Fitting a minibinder to a CheW-like domain

An exposed protein surface that mixes arginines with hydrophobic side chains poses an awkward chemical problem. Nonpolar groups gain from being covered, while charged groups pay for any water they lose unless they get a suitable partner in exchange. The site on this CheW-like domain-containing protein from Cyanophyceae was such a surface, built largely from strands and bordered by a few acidic residues.

The target sequence: MPLLSPLRLRRLARQEQLRNRQTLITFQLGSYCFGLPVDRARRVFSWAEFQLAQEGGPQLLDTGRLLLGRGIPFQPEGVILLQPGSSEDGLSDQIDNPETGALPIPTQPLLRRLPSSQLQPLPSRYAAQARQRGIVQWIPPVEGQLPLLVFDPHLWPACS

The starting design, a 92-residue minibinder: MSIEKVSENTWIYRLDGKEVLRIILKDGVVTIKRLEPVEPSMSSEELLEELKKAVKEAFADEGFSEDEGEFLAEQILFYQQQMARELRRARQ

Backbone model:
């Protein structure tokens, strides 16, 4: 049995805590809060900054259609530029892949750091909708708070 | 430009000697409160790079990953740019 110093034990405990943490960019849309893993975002713009920077830029996505299955009108407040996914064939046009586009959001995004243990799998009744929308985990609603749905754009179906 | 921790959960972002934003980290959530608008003298890209450095230093004890620090710097720039735009319009 290896003996560990108190300093080494504190370091290992901190490393374990960091490994067991999920960090999300969160925003509200409709009756839900949505969370995007922070490593899925390449950059965040205000809507005004995104419009100033755009000439031939990334495709604007339909956030309501992708996350809720229906278009939801809103005035964008921010835009999340998504990280591109890996492609094995290397010939995929990233412009046609929703995971490489720009995701307009109706609220200012918030950084939220959570223990991974707070995130639960979705109830099995929602499995088909979850797969279609890339939703992988959630935090159920608690009194006075909206549910949090974690989504991964890399799991969105490819456009055809 | 500086980002300084002023209490257990609170940091202040200063630009040109003015307090521009209050940054609050509580229960794992970062929220930002607007204080005084300032027109920056450097470009947005230059300010972002300075913000990344300042965030890395100011939040070192919080265990932020590089992605978390970069997002926070971008969020601070987000608010800075909005406040500067509003200031310019108010002076027109």
């Amino acid at each position: 049995m290896p003996l560990l110093s108190p300093l080494r034990l504190r370091r290992l405990a901190r490393q374990e805590q960091l490994r067991n943490r999920q960090t999300l960019i969160t925003f509200q849309l409709g009756s839900y809060c949505f969370g995007l893993p922070v490593d899925r975002a390449r950059r965040v713009f205000s809507w005004a900054e995104f419009q100033l920077a755009q000439e031939g830029g990334p495709q604007l996505l339909d956030t309501g259609r992708l996350l809720l299955g229906r278009g939801i009108p809103f005035q964008p407040e921010g835009v999340i530029l998504l990280q591109p996914g890996s492609s094995e064939d290397g010939l995929s046009d990233q412009i046609d892949n929703p995971e490489t586009g720009a995701l307009p959001i109706p609220t200012q995004p918030l950084l939220r750091r959570l223990p991974s243990s707070q995130l639960q799998p979705l109830p099995s009744r929602y499995a088909a909708q979850a797969r279609q929308r890339g939703i992988v985990q959630w935090i159920p609603p608690v009194e006075g708070q909206l549910p949090l749905l974690v989504f991964d754009p890399h799991l969105w179906p490819a456009c055809s | 430009m500086s980002i300084e921790k002023v209490s257990e959960n609170t940091w202040i972002y200063r630009l040109d000697g003015k307090e521009v934003l209050r940054i609050i980290l509580k229960d794992g959530v970062v929220t930002i409160k607007r204080l005084e608008p300032v027109e920056p003298s450097m470009s947005s890209e230059e300010l972002l790079e300075e913000l990344k450095k300042a965030v890395k230093e100011a939040f070192a004890d919080e265990g932020f990953s590089e992605d978390e620090g970069e997002f926070l710097a971008e969020q601070i720039l987000f608010y800075q740019q909005q406040m500067a735009r509003e200031l310019r319009r108010a002076r027109q």

Every structure and every verdict on binding here came from computation, with no experimental measurement behind it.

In the starting model, the binder's G28 and V30 made backbone hydrogen bonds with the target's R113 and L111, extending a strand edge. The binder's second helix lay across the neighboring surface, presenting E68, F71 and F78. At each step a script made substitutions in the parent, meaning the best design so far, and the variant was compared with that parent. Substitutions always refer to binder residues.

Consider the first step, V29A with E62W, which sharply worsened predicted binding. In the parent, V29 rested against the target's R112, and the backbone of E62 hydrogen-bonded to the target's R113. Alanine offers less packing surface, and tryptophan replaces an acid with a bulky ring near an arginine. Either could have mattered, but the variant had no reliable bound structure to inspect. The starting design remained the parent.

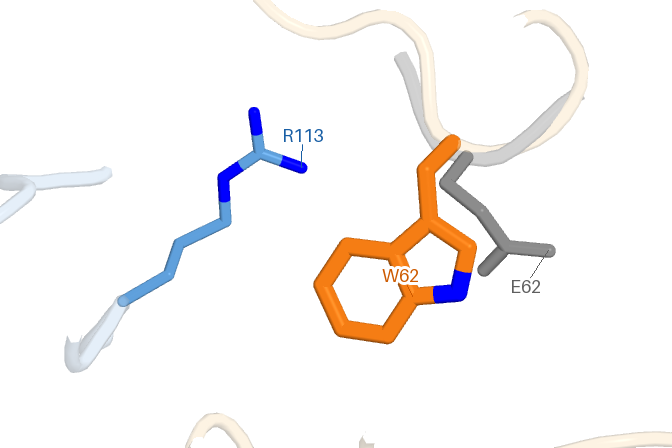
E62W near the target's R113, with the old side chain in gray, the new one in orange and target residues in blue. Here and below, any dashes link polar atoms that lie close in one sampled model; the text goes by what most predictions agree on, which may be fewer bonds.

My read on the next step, L25K with D67E, was a probable large loss in predicted affinity. L25 had only grazed the target's R113, while D67 lay against the target's V38 and D39. Lysine may have brought unwelcome positive charge toward the arginine, and the longer glutamate may have pushed its charge toward D39. The model could not place the variant with confidence, and both substitutions were dropped.

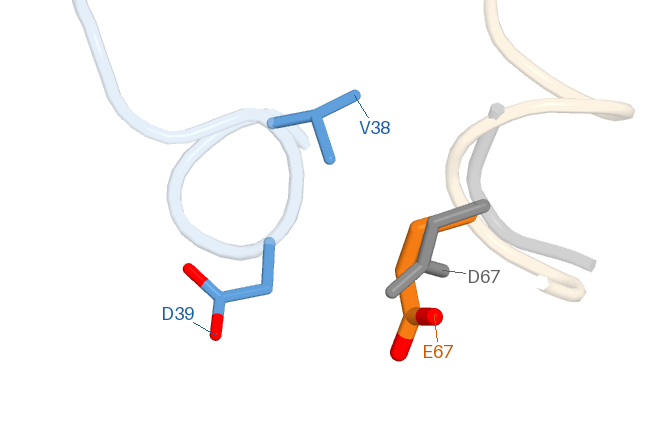
D67E beside the target's V38 and D39.

With E62Y, E68D and R85Y, the binder was predicted to grip the target far less well. E68 had formed salt bridges with the target's R21 and R113 and a hydrogen bond with its T23. Aspartate keeps the charge but is one carbon shorter, so it may have fallen short of those partners. E62 also lay by R113, whereas R85 only skimmed the target's S46 and A48. No convincing complex emerged to separate these effects, and the parent stayed.

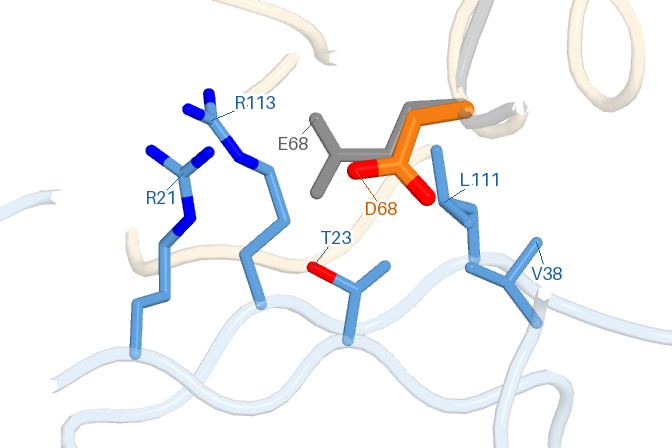
E68D laid onto the parent's pose, with the target's R21, T23 and R113.

When G28W, E68W and F78M went into the binder, computed affinity fell steeply. Glycine can adopt turn shapes that other residues find costly, so tryptophan at 28 may have disturbed the backbone bond to the target's R113. Tryptophan at 68 removed the charge needed for salt bridges, and methionine replaced a ring that had covered the target's V44, F45, S46 and Q108. The variant's placement was uncertain, and it was discarded.

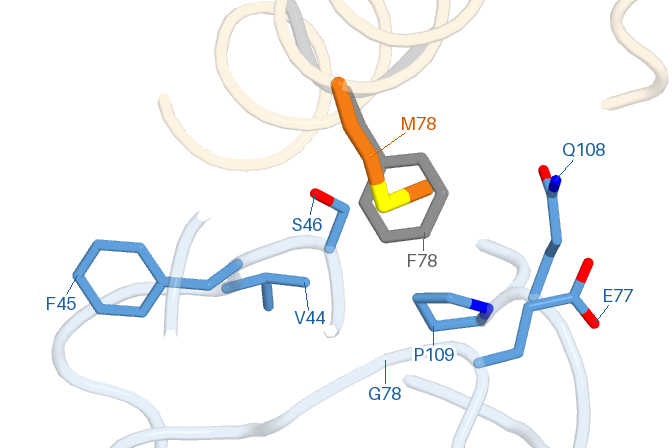
F78M laid onto the parent's pose, near the target's V44, F45, S46 and Q108.

The pairing of D61E with E68A also made predicted binding much worse. D61 had made only glancing contact with the target's R14, and its substitution preserved the charge. Alanine at 68, however, could supply neither the salt bridges nor the side-chain hydrogen bond to the target's T23. That made E68A the likelier culprit, though this was an inference without a dependable pose. Neither was kept.

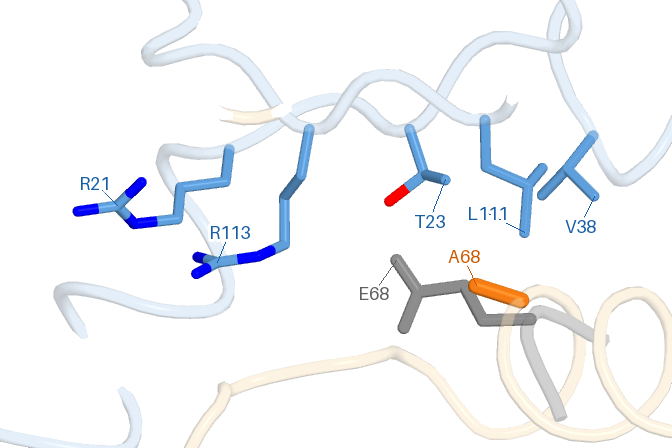
E68A facing the target's R21, T23 and R113.

For G28D, F64S and Q81N, the calculation pointed to a large loss in affinity. Besides altering the loop glycine, this step removed the F64 ring that lay against the target's R113 and shortened the Q81 side chain that hydrogen-bonded to the target's E49. An acid near R113 might look attractive, but G28 had engaged it through the backbone. No trustworthy binding mode was found, so the parent was unchanged.

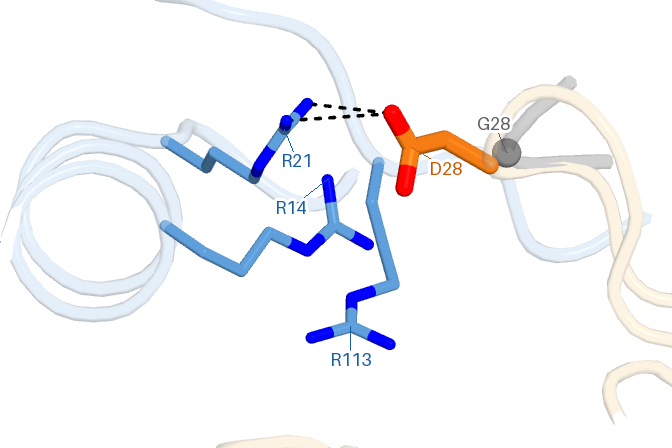
G28D near the target's R14, R21 and R113.

With V29E and Q81Y, the modelled grip was weaker. Where valine had packed against the target's R112, glutamate merely brushed the target's L111 and formed no salt bridge with the arginine. Tyrosine at 81 leaned on the target's E49 in place of glutamine's hydrogen bond. The binder's F71 picked up contact with the target's L110, apparently too little to compensate, and the variant was set aside.

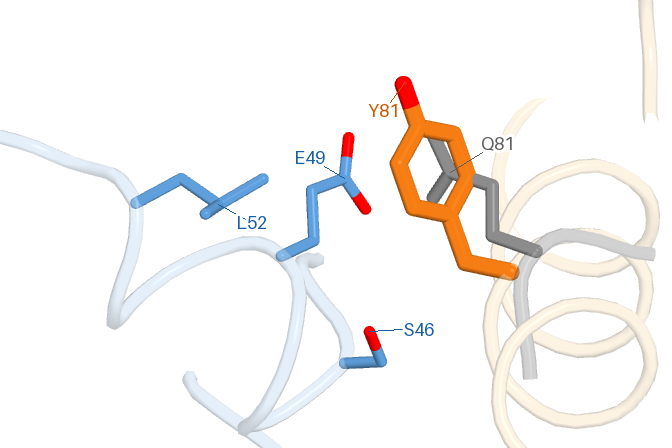
Q81Y beside the target's S46, E49 and L52.

Putting F71H, E74R and R85L into the binder lowered predicted affinity drastically. F71 had sat on a hydrophobic patch formed by the target's I25, V44, P109 and L111, a setting that should suit polar histidine less well. E74 had lain against the target's R43, so arginine there risked repulsion, while R85 had been peripheral. With no credible complex, the blame could not be divided. The parent carried on.

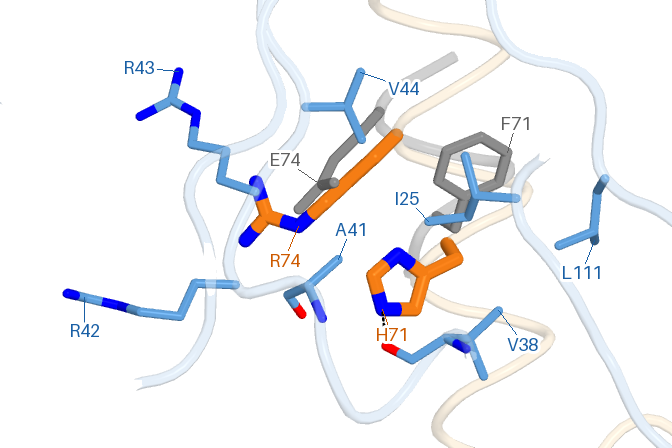
F71H and E74R near the target's I25, R43, V44 and L111.

Consider next L77F with F78E, which improved predicted binding. Position 77 only grazed the target's R43, before and after. At 78, glutamate gave up some of the ring's packing but formed a salt bridge with R43 and a hydrogen bond to the backbone of the target's S46. It also came close to the like charge of the target's E49, which now paired with the binder's R85.

There were costs: the binder's E45 lost its salt bridge to R43, E74 its hydrogen bond to the target's V44 backbone, and Y79 its hydrogen bond to the target's Q108. The contacts suggested that this part of the site rewarded a well-placed acid, although F78E was never tested alone. Both substitutions were carried into the new parent.

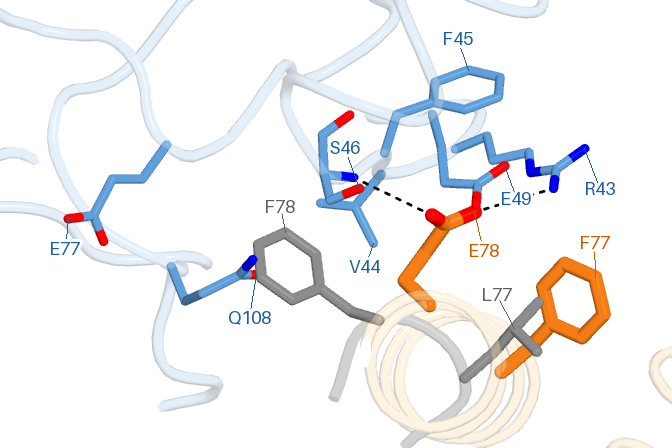
F78E and L77F with the target's R43, F45, S46 and E49.

I read L25W with F64D as a probable large drop in computed affinity. Both positions bordered the target's R113, L25 loosely and F64 through direct packing. Tryptophan may have crowded that corner, and aspartate, despite its complementary charge, could not offer the arginine a flat face to lie on. The bound arrangement was too uncertain to check either idea, and neither substitution survived.

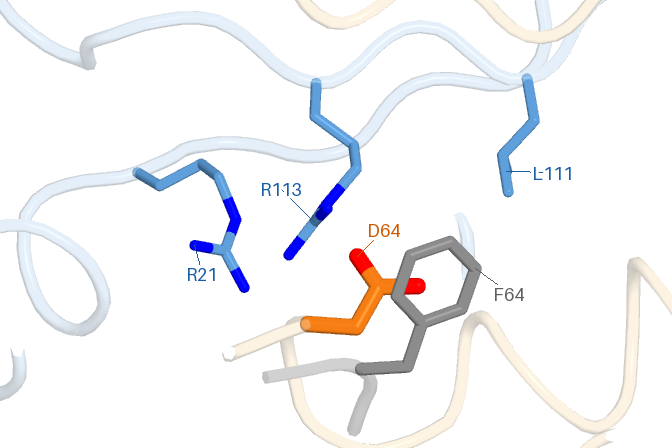
F64D laid onto the parent's pose, near the target's R21, L111 and R113.

With F64M, D67G and E78Y, the binder was expected to hold the target far more weakly. These removed the ring beside the target's R113, the side chain against its V38 and D39, and the recently acquired acid facing its R43. Glycine also tends to destabilize helices, which may have loosened the one carrying much of the interface. The model settled on no reliable pose, and the parent stood.

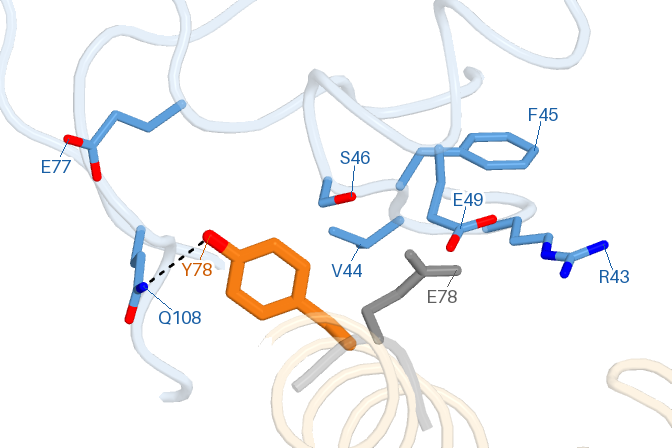
E78Y near the target's R43, V44, F45, S46 and E49.

When the binder took on F71L, F77Y and Y79N, predicted affinity fell a long way. Leucine at 71 still met the target's I25 and V38 and reached its R43, but let go of its V44 and L111. Asparagine at 79 lost tyrosine's packing on the target's Q108, while position 77 stayed marginal. The binder's E74 regained its bond to the V44 backbone, but D67 lost contact with the target's D39 and E68 lost its salt bridge to the target's R113. The smaller side chains seemed to leave the helix less well seated, and the variant was rejected.

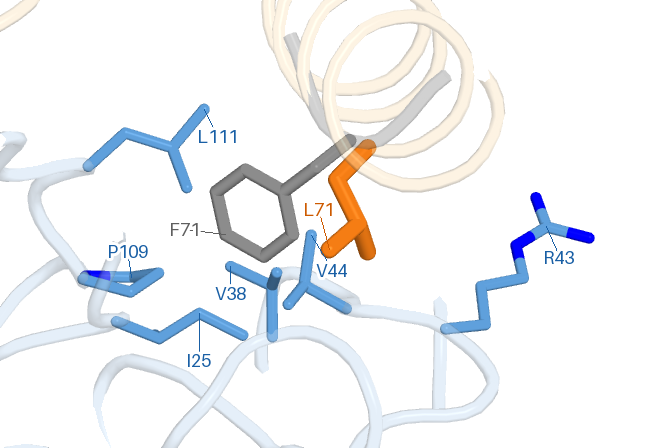
F71L over the target's I25, V38, R43, V44 and L111.

D27Q combined with F71L likewise worsened predicted binding severely. D27 had been at the fringe of the target's R113, and glutamine removed its charge. Leucine again replaced the ring that spanned the target's hydrophobic patch. This time there was no believable complex at all. Suspicion fell on the recurring F71L, though D27Q could have contributed, and the parent was retained.

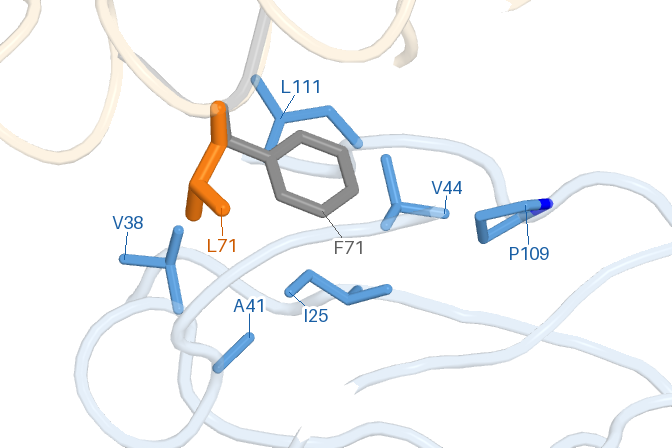
F71L laid onto the parent's pose, with the target's I25, V38, V44 and L111.

My reading of F64L with F71W was again a probable heavy loss of predicted affinity. Both phenylalanines gave way to other hydrophobic residues, a smaller one by the target's R113 and a larger one over its I25, V38, V44 and L111. Shape may therefore have mattered as well as hydrophobicity, but without a secure pose I could not tell which position objected. Both substitutions were left behind.

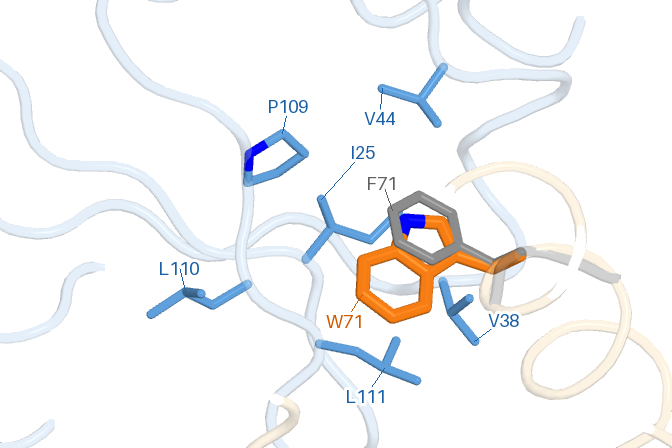
F71W laid onto the parent's pose, above the target's I25, V38, V44 and L111.

With E62D, F64Y and F71L, the computed grip was much poorer. The first two were conservative changes at positions contacting the target's R113, shortening an acid and adding a hydroxyl to a ring. They came alongside the leucine already seen in other large losses, so the result said little about either individually. The variant could not be positioned confidently and went no further.

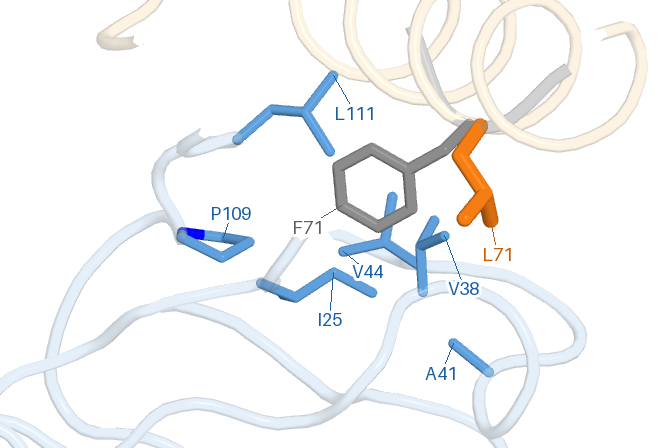
F71L laid onto the parent's pose, near the target's I25, A41, V44 and L111.

When F64M and E78Y were introduced together, predicted affinity fell. Methionine scarcely reached the target's R113, where phenylalanine had packed. Tyrosine at 78 lay against the target's V44, F45 and E49 and hydrogen-bonded to the V44 backbone, as did the binder's E74, but the salt bridge to the target's R43 was gone. The binder's F71 also slipped off the target's V38. The parent stayed. This same pair had fared far worse with D67G added, which suggested that glycine at 67 did harm of its own.

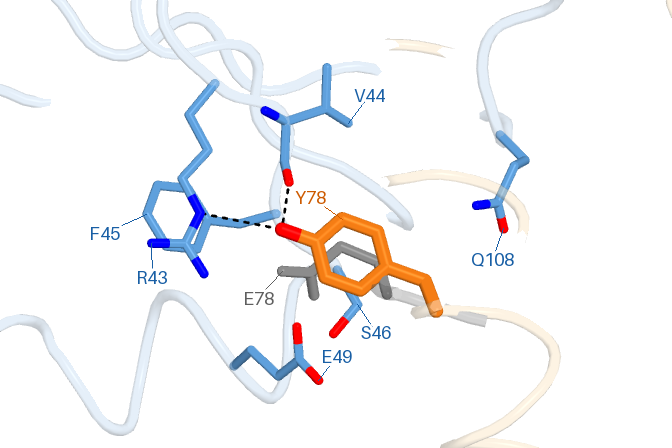
E78Y against the target's R43, V44, F45 and E49.

Consider L25D, V29T and E74Y, which greatly improved predicted binding. Aspartate at 25 turned a glancing contact with the target's R113 into a salt bridge. Threonine, branched like valine, preserved the packing on the target's R112, and tyrosine at 74 lay against the target's R43, as glutamate had. The binder's F71 traded the target's L111 for its A41 and R43, and E78 no longer sat close to the target's E49.

The new salt bridge and the eased repulsion were plausible sources of the gain, and an aromatic ring is a good companion for arginine. No variant separated these contributions. All three substitutions passed into the new parent.

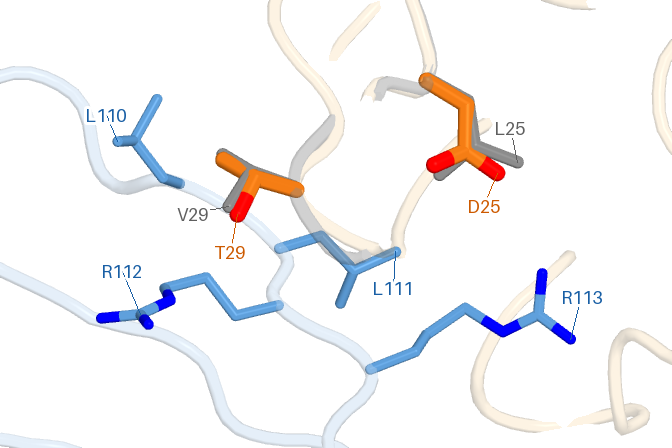
V29T and L25D alongside the target's L111, R112 and R113.

My read on D67S with F71L was a probable loss in modelled affinity. Serine removed a like-charge approach to the target's D39, but also the packing there, and only skimmed the target's V38. Leucine kept most of phenylalanine's neighbors yet lost the target's V44. The binder's E78 lost V44 too and moved back toward the target's E49. Any electrostatic relief at 67 seemed outweighed by the poorer fit, so the parent was kept.

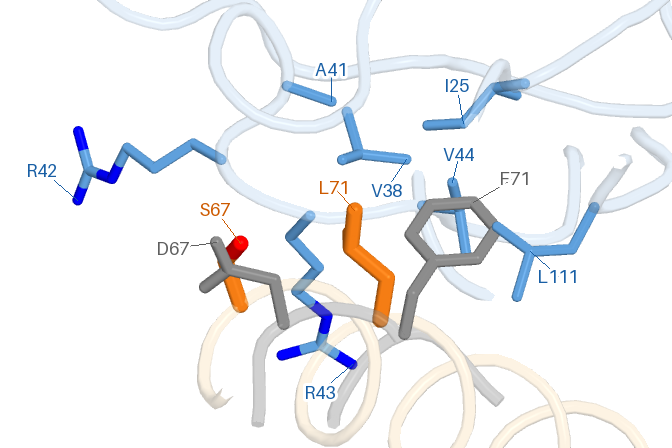
F71L and D67S near the target's I25, V38, A41, R43 and V44.

The best design overall thus carried L25D, V29T, E74Y, L77F and F78E. It had a confidently modelled interface and was predicted to bind far better than the starting design.

Its sequence: MSIEKVSENTWIYRLDGKEVLRIIDKDGTVTIKRLEPVEPSMSSEELLEELKKAVKEAFADEGFSEDEGEFLAYQIFEYQQQMARELRRARQ

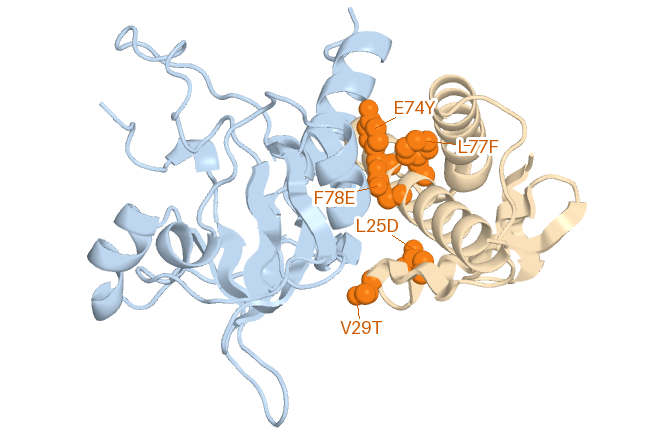
The final complex, with the target in pale blue, the binder in pale orange and side chains that differ from the start as orange spheres.

For this target, the predictions favored a binder that paired with the strand edge and gave the arginines well-placed partners. That meant keeping the binder's G28 and V30 against the target's R113 and L111, with a compact, branched residue at 29 beside R112. The preferred acids were aspartate at 25 for the target's R113, glutamate at 68 for its R21 and T23, and glutamate at 78 for its R43 and S46. The binder's R85 supplied the opposite charge for the target's E49.

The predictions also favored phenylalanine at binder position 71 over the target's I25, V38 and V44, phenylalanine at 64 against its R113, and tyrosines at 74 and 79 against its R43 and Q108. Every variant that replaced F64, E68 or F71 scored worse, as did those that altered G28, E62 or D67, though always in company with other substitutions. The things to avoid appeared to be positive charge facing the arginines, glycine within the contact helix, and acids that displaced useful packing without reaching a partner.